# Nanobody design against a bacterial MoaD/ThiS family protein

Target sequence: MNASAKIQLKLYATLRKFLPDDCDELDIEPGSSVSDILKQLGIPDNEAKLIFIDGKKGAIDTILKGGERLGVFPPVGGG

Starting nanobody, numbered sequentially along the chain: QVQLVESGGGLVQAGGSLRLSCAASGSTLIIEAMGWYRQAPGKQRELVAVIIDEGLTSYADSVEGRSTISSDNAKNTVYLQLSSLKPEDTAVYYCNANLYDPDDPYETYDYWGQGTQVTVSS

Folding the sequences together gives this model.
Amino acid sequence: MNASAKIQLKLYATLRKFLPDDCDELDIEPGSSVSDILKQLGIPDNEAKLIFIDGKKGAIDTILKGGERLGVFPPVGGG
Amino acid sequence: QVQLVESGGGLVQAGGSLRLSCAASGSTLIIEAMGWYRQAPGKQRELVAVIIDEGLTSYADSVEGRSTISSDNAKNTVYLQLSSLKPEDTAVYYCNANLYDPDDPYETYDYWGQGTQVTVSS
Repeated sequence: MNASAKIQLKLYATLRKFLPDDCDELDIEPGSSVSDILKQLGIPDNEAKLIFIDGKKGAIDTILKGGERLGVFPPVGGG
Repeated sequence: QVQLVESGGGLVQAGGSLRLSCAASGSTLIIEAMGWYRQAPGKQRELVAVIIDEGLTSYADSVEGRSTISSDNAKNTVYLQLSSLKPEDTAVYYCNANLYDPDDPYETYDYWGQGTQVTVSS
């Protein structure tokens, strides 16, 4: 098995239900995109409205290498 | 539960400024994020600005560079300063808060204010 990379994961609001127990040191494949990580968590891409990486705005296609803080905020469901 | 009270809306001329306020009250829940959304007639509600519990902010492209969201955590209040206002900014502005229960952090709550009208005349 290749060496895994670890990130901190924070999911906000309604996304908290997808938060894994190991969120403070979530294993990812090195070079995963945010989209790949959302798939790993079972979160559809359209549920990720705002993406923060190390306290800065990120995108769904941003590549992570390990050591980052990833935050995901959902679409607001005011309809 | 939680009450969100918006203030600061009104009629303003194009090029002017407004400061919107939203105060949250009546809860022991922890505020995780607060933000402002707006809905113009015939359009879908859209995000204007959000501030999350780490102080991180995000803005819609339409207001970036001419808006500032800030918070006063001691008063559970969030502010939206809008400047260089345009007629396109005319909308009802809604405060939103996302909260969680400190005794059960997976229980989350989403509250909305009743809205404050902002009208920008040319």

All structures and outcomes described here came from computation, not from experiment.

## 1. Position 32

The first mutant had aspartate in place of Glu32 in the nanobody's CDR1. The glutamate lay against target Tyr12, hydrogen-bonded to the Ala13 backbone and formed a salt bridge with Arg16. Predicted affinity was essentially unchanged, so the starting design remained the parent. Aspartate kept these interactions, suggesting that the shorter acid could still reach.

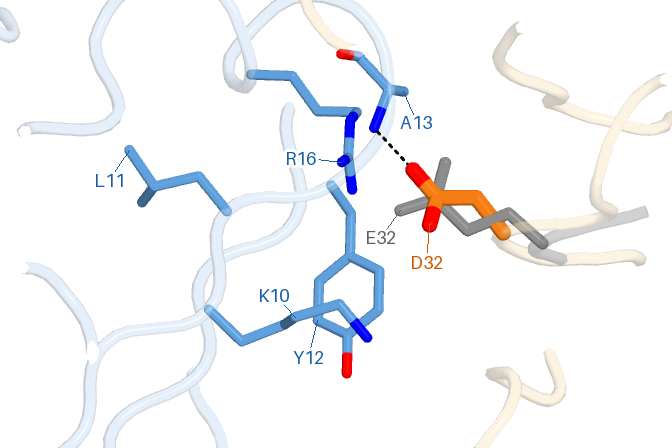
Aspartate in place of Glu32 near target Tyr12, Ala13 and Arg16, with the old side chain gray, the new one orange and the target blue. Only one of the repeated predictions is pictured each time, with dashes for its possible hydrogen bonds; the text goes by what most predictions agree on, which may be fewer bonds.

## 2. Positions 54 and 98

Glutamine replaced Glu54 in CDR2, which had no steady contact, and proline replaced Asn98 in CDR3, which touched target Ala13. The modelled interface was about as good as the parent's. Proline added contact with target Phe73, while nanobody Glu32 traded its backbone hydrogen bond for a salt bridge to target Lys10. These changes may have cancelled.

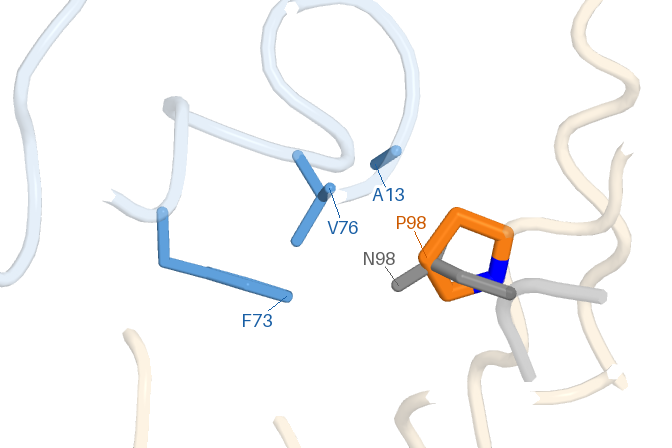
Proline in place of Asn98, with target Ala13, Phe73 and Val76.

## 3. Positions 53, 58 and 100

This mutant had glycine in place of Asp53, proline in place of Ser58 and histidine in place of Tyr100. The old residues had, respectively, paired with target Lys10, rested on Leu50 and Phe52, and lain against Arg16. Predicted affinity fell, and the parent was kept. No reliable binding pose emerged. The lost charge or a proline-distorted CDR2 could have been responsible.

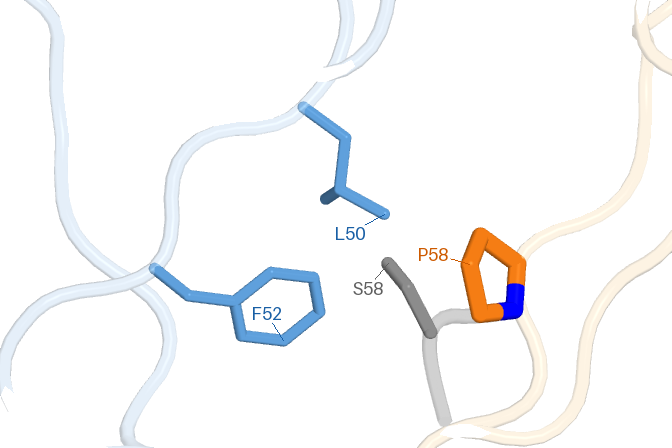
Proline in place of Ser58, with target Leu50 and Phe52.

## 4. Position 98

Serine was tested in place of Asn98, which contacted target Ala13. Predicted affinity held steady. The serine only grazed target Ala13 and Phe73, so asparagine apparently contributed little in this parent.

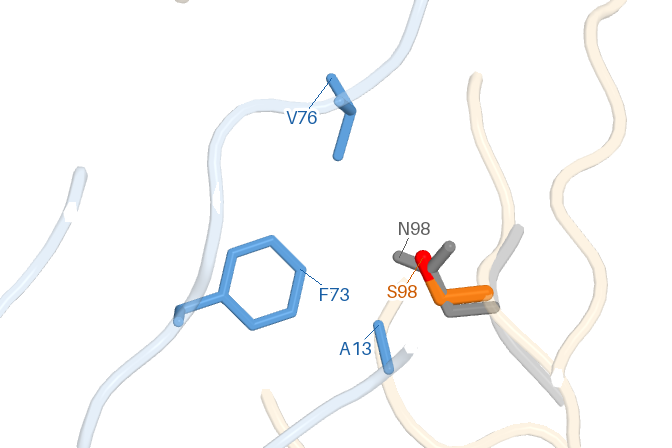
Serine in place of Asn98, with target Ala13, Phe73 and Val76.

## 5. Positions 96, 100 and 105

In CDR3, glycine replaced Asn96, tryptophan replaced Tyr100 and asparagine replaced Pro105. Asn96 had brushed target Val76, while Tyr100 and the Pro105 backbone engaged target Arg16. There was no clear change in predicted affinity. Glycine made no lasting contact, but the other new residues both lay against Arg16, perhaps offsetting the lost backbone hydrogen bond.

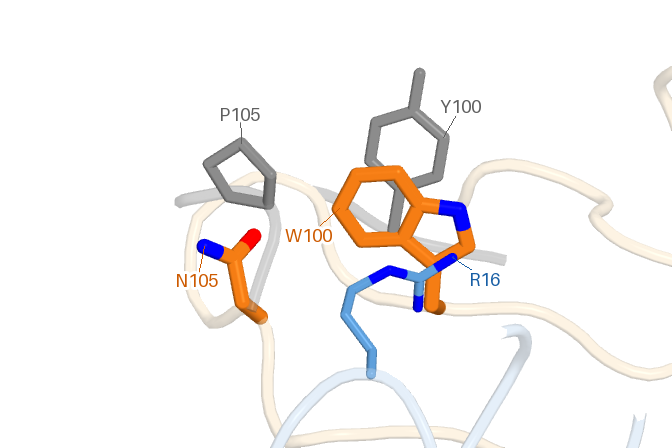
Tryptophan in place of Tyr100 and asparagine in place of Pro105, with target Arg16.

## 6. Position 56

Valine took the place of Leu56, a CDR2 residue resting on target Phe52 and Gly55. The modelled interface neither improved nor deteriorated. Valine covered the same residues, although framework Leu47 lost touch with target Leu50. A smaller hydrophobic group seemed sufficient.

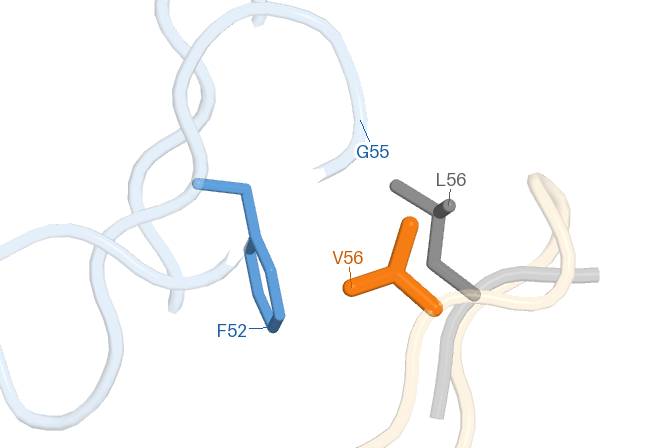
Valine in place of Leu56, with target Phe52 and Gly55.

## 7. Positions 32, 106 and 108

Aspartate in place of Glu32 was combined with glutamate in place of Tyr106 and tyrosine in place of Thr108. All the old residues had contacted target Arg16, and Thr108 also met Ala13. Predicted affinity stayed level. Asp32 paired with target Lys10 and Arg16, Glu106 touched Lys17, and Tyr108 covered Ala13 and Thr14. Losses, including framework Trp112's contact with target Val76, may have balanced these gains.

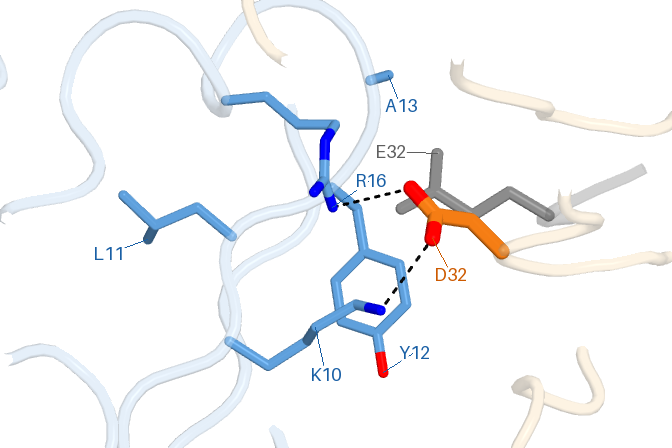
Aspartate in place of Glu32, with target Lys10, Tyr12, Ala13 and Arg16.

## 8. Position 100

Phenylalanine replaced Tyr100, which lay against target Arg16. This left predicted affinity about where it was. The ring kept that contact, suggesting that the hydroxyl was dispensable.

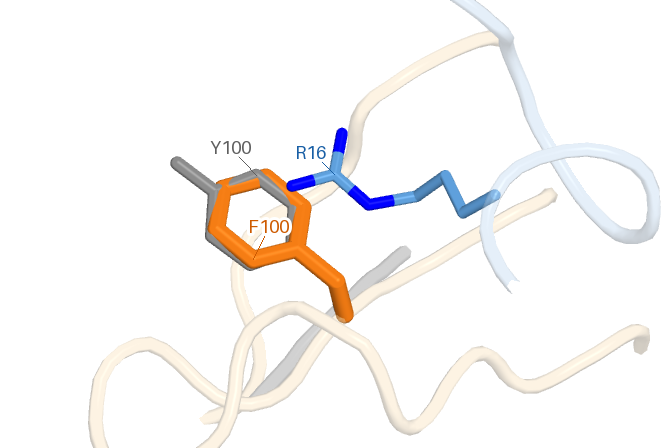
Phenylalanine in place of Tyr100, with target Arg16.

## 9. Positions 56, 106 and 110

This mutant had isoleucine in place of Leu56, arginine in place of Tyr106 and proline in place of Asp110. Leu56 had touched target Phe52 and Gly55, Tyr106 had touched Arg16, and Asp110 had no stable partner. Predicted affinity rose, and the mutant became the parent.

Ile56 preserved the leucine's contacts, and Pro110 reached target Gly78. Arg106 formed a salt bridge with target Asp21, lay along Leu19 and hydrogen-bonded to its backbone, and made a main-chain hydrogen bond with Lys17. A long, positive side chain plausibly suited this loop, although the three substitutions were not separated.

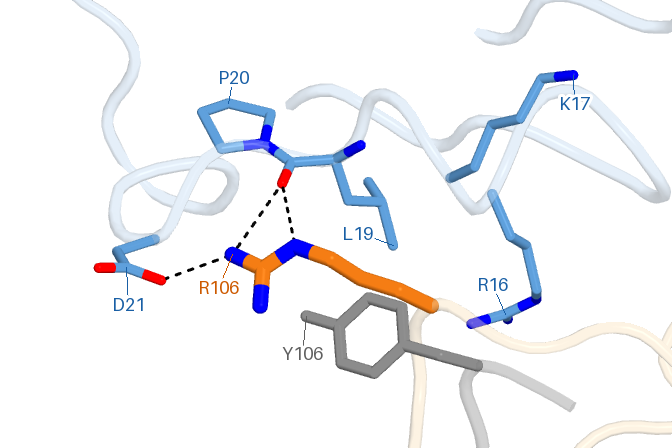
Arginine in place of Tyr106, with target Arg16, Lys17, Leu19 and Asp21.

## 10. Positions 32, 98 and 106

Aspartate replaced Glu32, serine replaced Asn98 and valine replaced Arg106. Glu32 had engaged target Tyr12, Ala13 and Arg16, Asn98 now also hydrogen-bonded to the Gly77 backbone, and Arg106 held the Asp21 loop. Predicted affinity dropped sharply, so the parent stayed. The complex could not be modelled with confidence. The first two substitutions had each been neutral in the starting design, which cast suspicion on valine, though Asn98 now had more to lose.

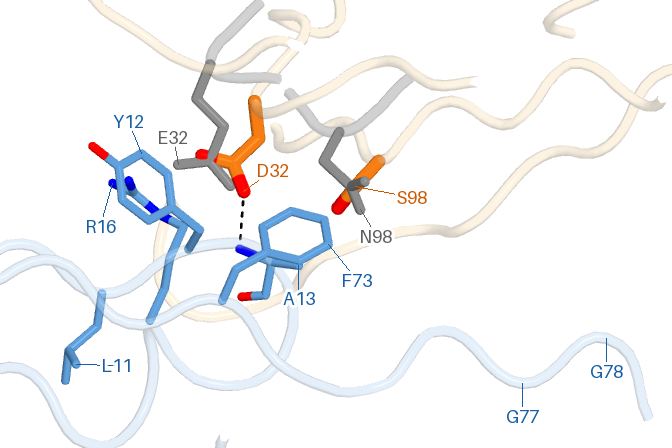
Aspartate in place of Glu32 and serine in place of Asn98, with target Tyr12, Ala13, Arg16 and Gly77.

## 11. Position 52

Leucine was put in place of the nanobody's Ile52, which in this parent touched target Tyr12 and Phe52. The modelled interface improved, and leucine was carried forward. It kept those contacts and also reached target Phe73. Branching farther from the backbone probably let it fit this aromatic patch more closely.

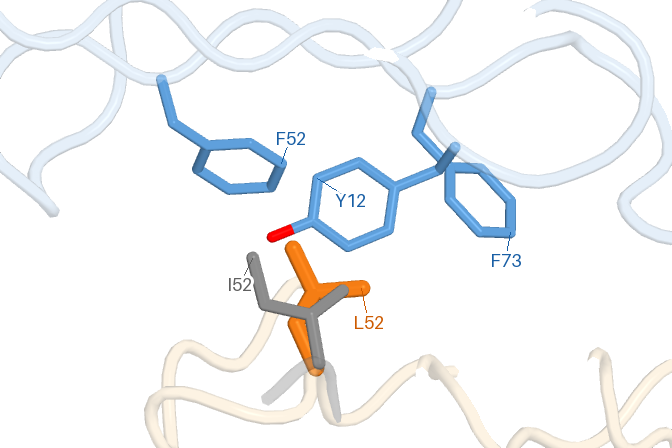
Leucine in place of nanobody Ile52, with target Tyr12, Phe52 and Phe73.

## 12. Position 106

Aspartate replaced Arg106, which bound target Lys17, Leu19 and Asp21. A large decrease in predicted affinity followed, and arginine was retained. Aspartate merely grazed Lys17, and new contacts elsewhere did not compensate. The short acid could neither reach along the loop nor pair with Asp21. Because glutamate had been tolerated here in mutant 7, before arginine arrived, the lost interactions were a likelier cause than negative charge alone.

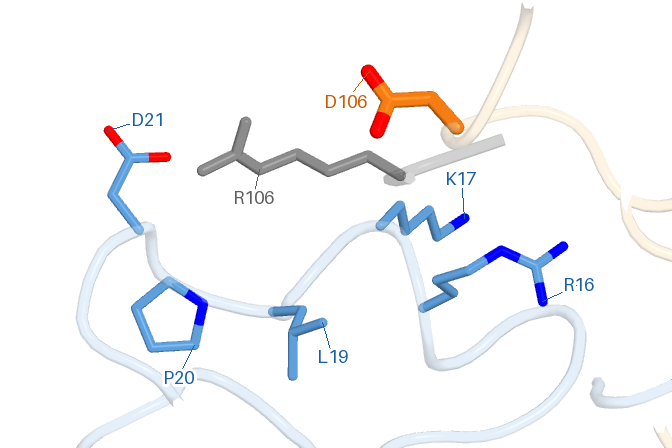
Aspartate in place of Arg106, with target Lys17, Leu19 and Asp21.

## 13. Positions 32, 53 and 96

This mutant had tyrosine in place of Glu32, methionine in place of Asp53 and histidine in place of Asn96. The acids had formed salt bridges with target Arg16 and Lys10, respectively, and both met Tyr12, while Asn96 skimmed Gly77 and Gly78. The modelled interface deteriorated greatly, and the parent stood. The nanobody shifted, bringing Tyr32 to target Ala13, Pro74 and Pro75, Met53 to Tyr12 and His96 to Gly77. Losing the salt bridges may have unseated it.

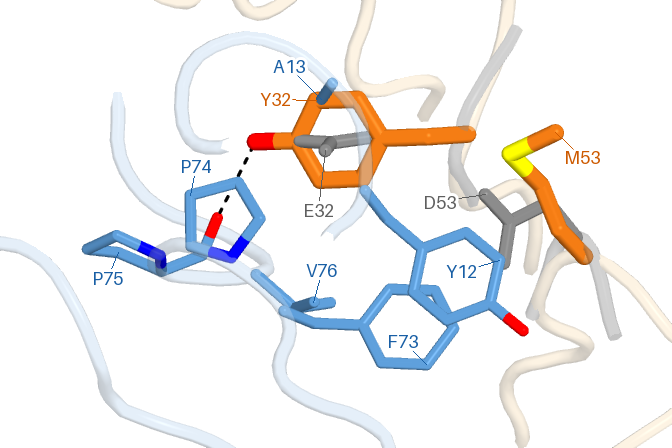
Tyrosine in place of Glu32 and methionine in place of Asp53, with the old binder laid onto the new pose near target Tyr12, Ala13, Pro74 and Pro75.

## 14. Positions 32 and 98

Leucine replaced Glu32, the partner of target Tyr12, Ala13 and Arg16, and serine replaced Asn98, which touched Ala13 and Gly77. Predicted affinity fell steeply, and neither substitution was kept. Leu32 touched target Arg16 but could offer no salt bridge or side-chain hydrogen bond. Ser98 lost target Gly77, and framework Trp112 lost Val76 and Gly78. The missing acid was a plausible cause, but serine may have contributed.

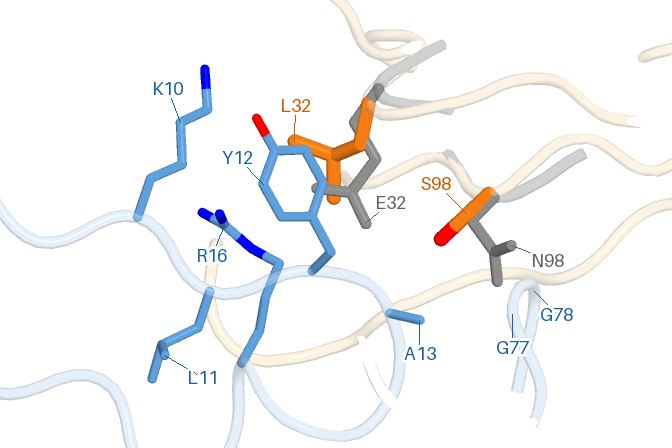
Leucine in place of Glu32 and serine in place of Asn98, with target Tyr12, Ala13, Arg16 and Gly77.

## 15. Positions 32, 33 and 54

Aspartates took the places of Glu32 and Glu54, and serine that of Ala33. Glu32 had engaged target Tyr12, Ala13 and Arg16, Glu54 now paired with Arg69, and Ala33 lightly touched Tyr12 and Phe73. Predicted affinity increased, making this mutant the parent.

Both aspartates kept the salt bridges, and Asp54 gained a hydrogen bond to target Tyr12 as nanobody Asp53 lost its own. Ser33 remained peripheral, while Arg106 added contact with target Arg16. The shorter acids may have fitted more snugly, but no single substitution could be credited.

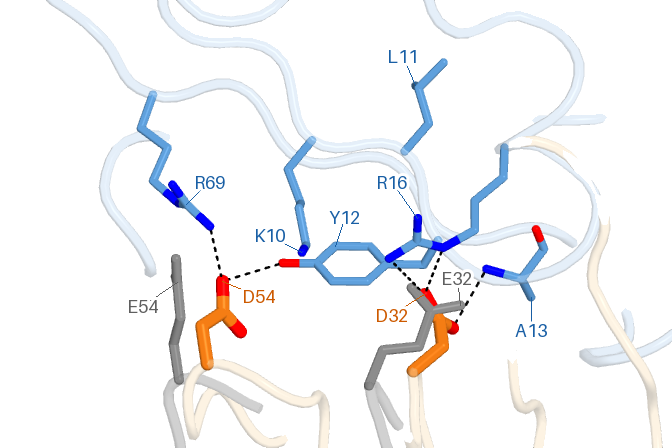
Aspartates in place of Glu32 and Glu54, with target Tyr12, Ala13, Arg16 and Arg69.

## 16. Positions 54, 105 and 106

Valine replaced Asp54, tyrosine replaced Pro105 and glutamate replaced Arg106. Asp54 had bound target Tyr12 and Arg69, the Pro105 backbone had bound Arg16, and Arg106 had stretched from Arg16 to Asp21. Predicted affinity decreased markedly, leaving the parent in place. No dependable pose was found. Removing charged partners on separate loops probably contributed, consistent with the earlier loss on replacing Arg106 alone.

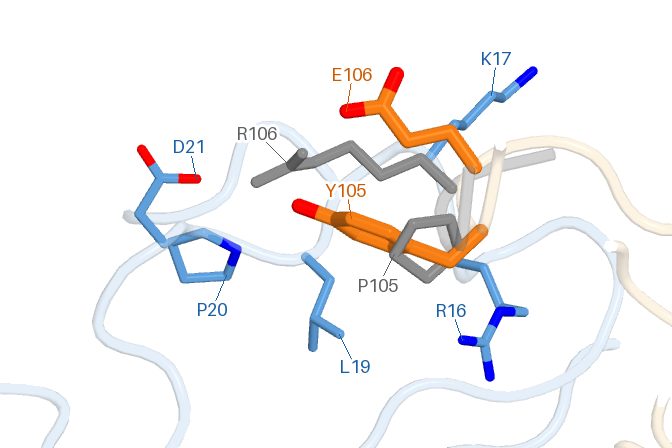
Glutamate in place of Arg106 and tyrosine in place of Pro105, with target Arg16, Lys17, Leu19 and Asp21.

## 17. Positions 58 and 105

This mutant had glycine in place of Ser58, which touched target Phe52, and alanine in place of Pro105, which bound Arg16 through its backbone. Predicted affinity hardly moved, and the parent was retained. Alanine preserved the hydrogen bond, which evidently did not require proline. Glycine made only faint contact, perhaps offset by new salt bridges from nanobody Asp61 and Glu64 to target Lys57.

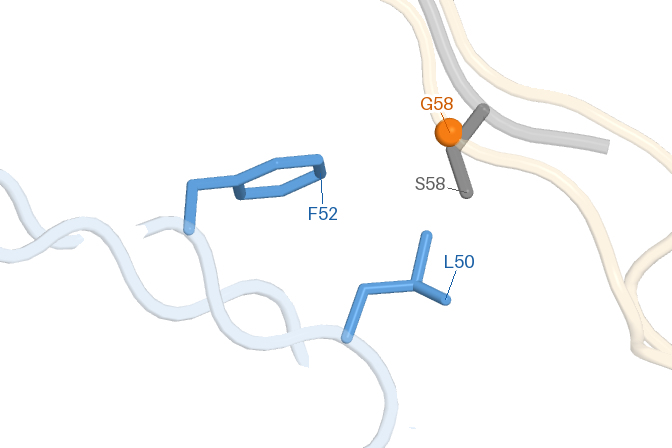
Glycine in place of Ser58, with target Leu50 and Phe52.

## 18. Positions 34 and 99

Arginine replaced Met34 in CDR1 and tyrosine replaced Leu99 in CDR3. Neither old residue had steady contact with the target. Predicted affinity rose, and both substitutions were kept. The new side chains also stayed off the target, although nanobody Ser58 regained target Leu50 and Trp112 gained Gly78. Direct contacts did not explain the result, which may have reflected a change in loop shape.

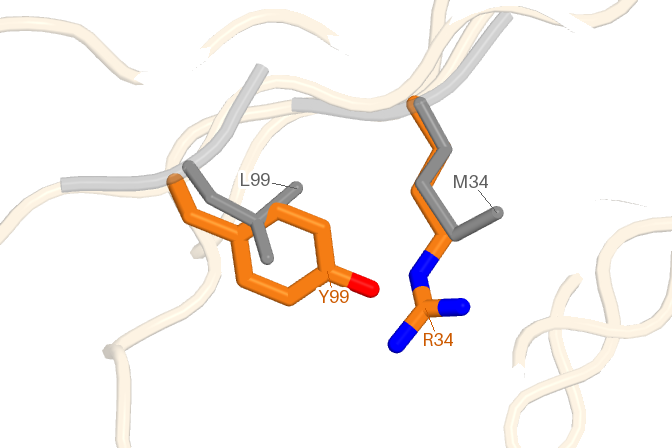
Arginine in place of Met34 and tyrosine in place of Leu99, with no target residue near enough to be drawn.

## The resulting design

Mutant 18 was the best design overall, with a confidently modelled interface and a predicted affinity far above that of the start. It carried Asp32, Ser33, Arg34, Leu52, Asp54, Ile56, Tyr99, Arg106 and Pro110.

Final sequence: QVQLVESGGGLVQAGGSLRLSCAASGSTLIIDSRGWYRQAPGKQRELVAVILDDGITSYADSVEGRSTISSDNAKNTVYLQLSSLKPEDTAVYYCNANYYDPDDPRETYPYWGQGTQVTVSS

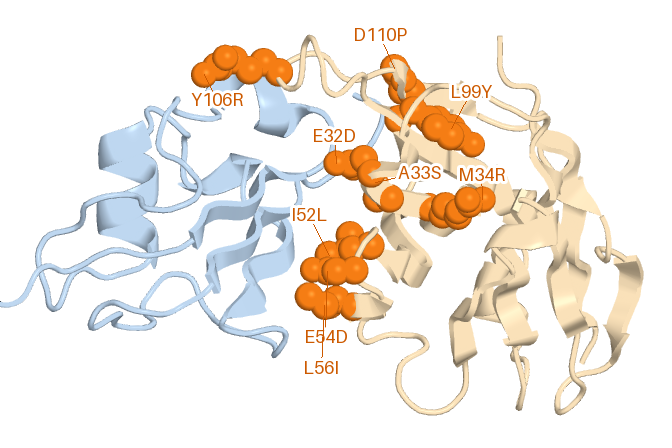
The whole final complex, with the target pale blue, the nanobody pale orange and the side chains that differ from the start as orange spheres.

## What the predictions favored

The predictions favored a hydrophobic center bordered by complementary charges. Leucine at nanobody position 52 fitted target Tyr12, Phe52 and Phe73, supported by an aliphatic residue at 56. Framework Tyr37 and Trp112, together with Pro110, covered the target's tail from Val76 to Gly78.

Around that center, the favored binder had an acid at 32 for target Arg16, aspartate at 53 for Lys10, and aspartate at 54 near Tyr12 and Arg69. Arginine at 106 reached target Asp21 and the neighboring backbone. Position 100 accepted tyrosine, phenylalanine or tryptophan against target Arg16, and position 105 tolerated alanine or asparagine.

The clearest substitution to avoid was aspartate in place of Arg106, and mutants with valine or glutamate in place of that arginine also lost much predicted affinity. Removing the acid at 32 or 53 was likewise disfavored, although this was tested only alongside other substitutions.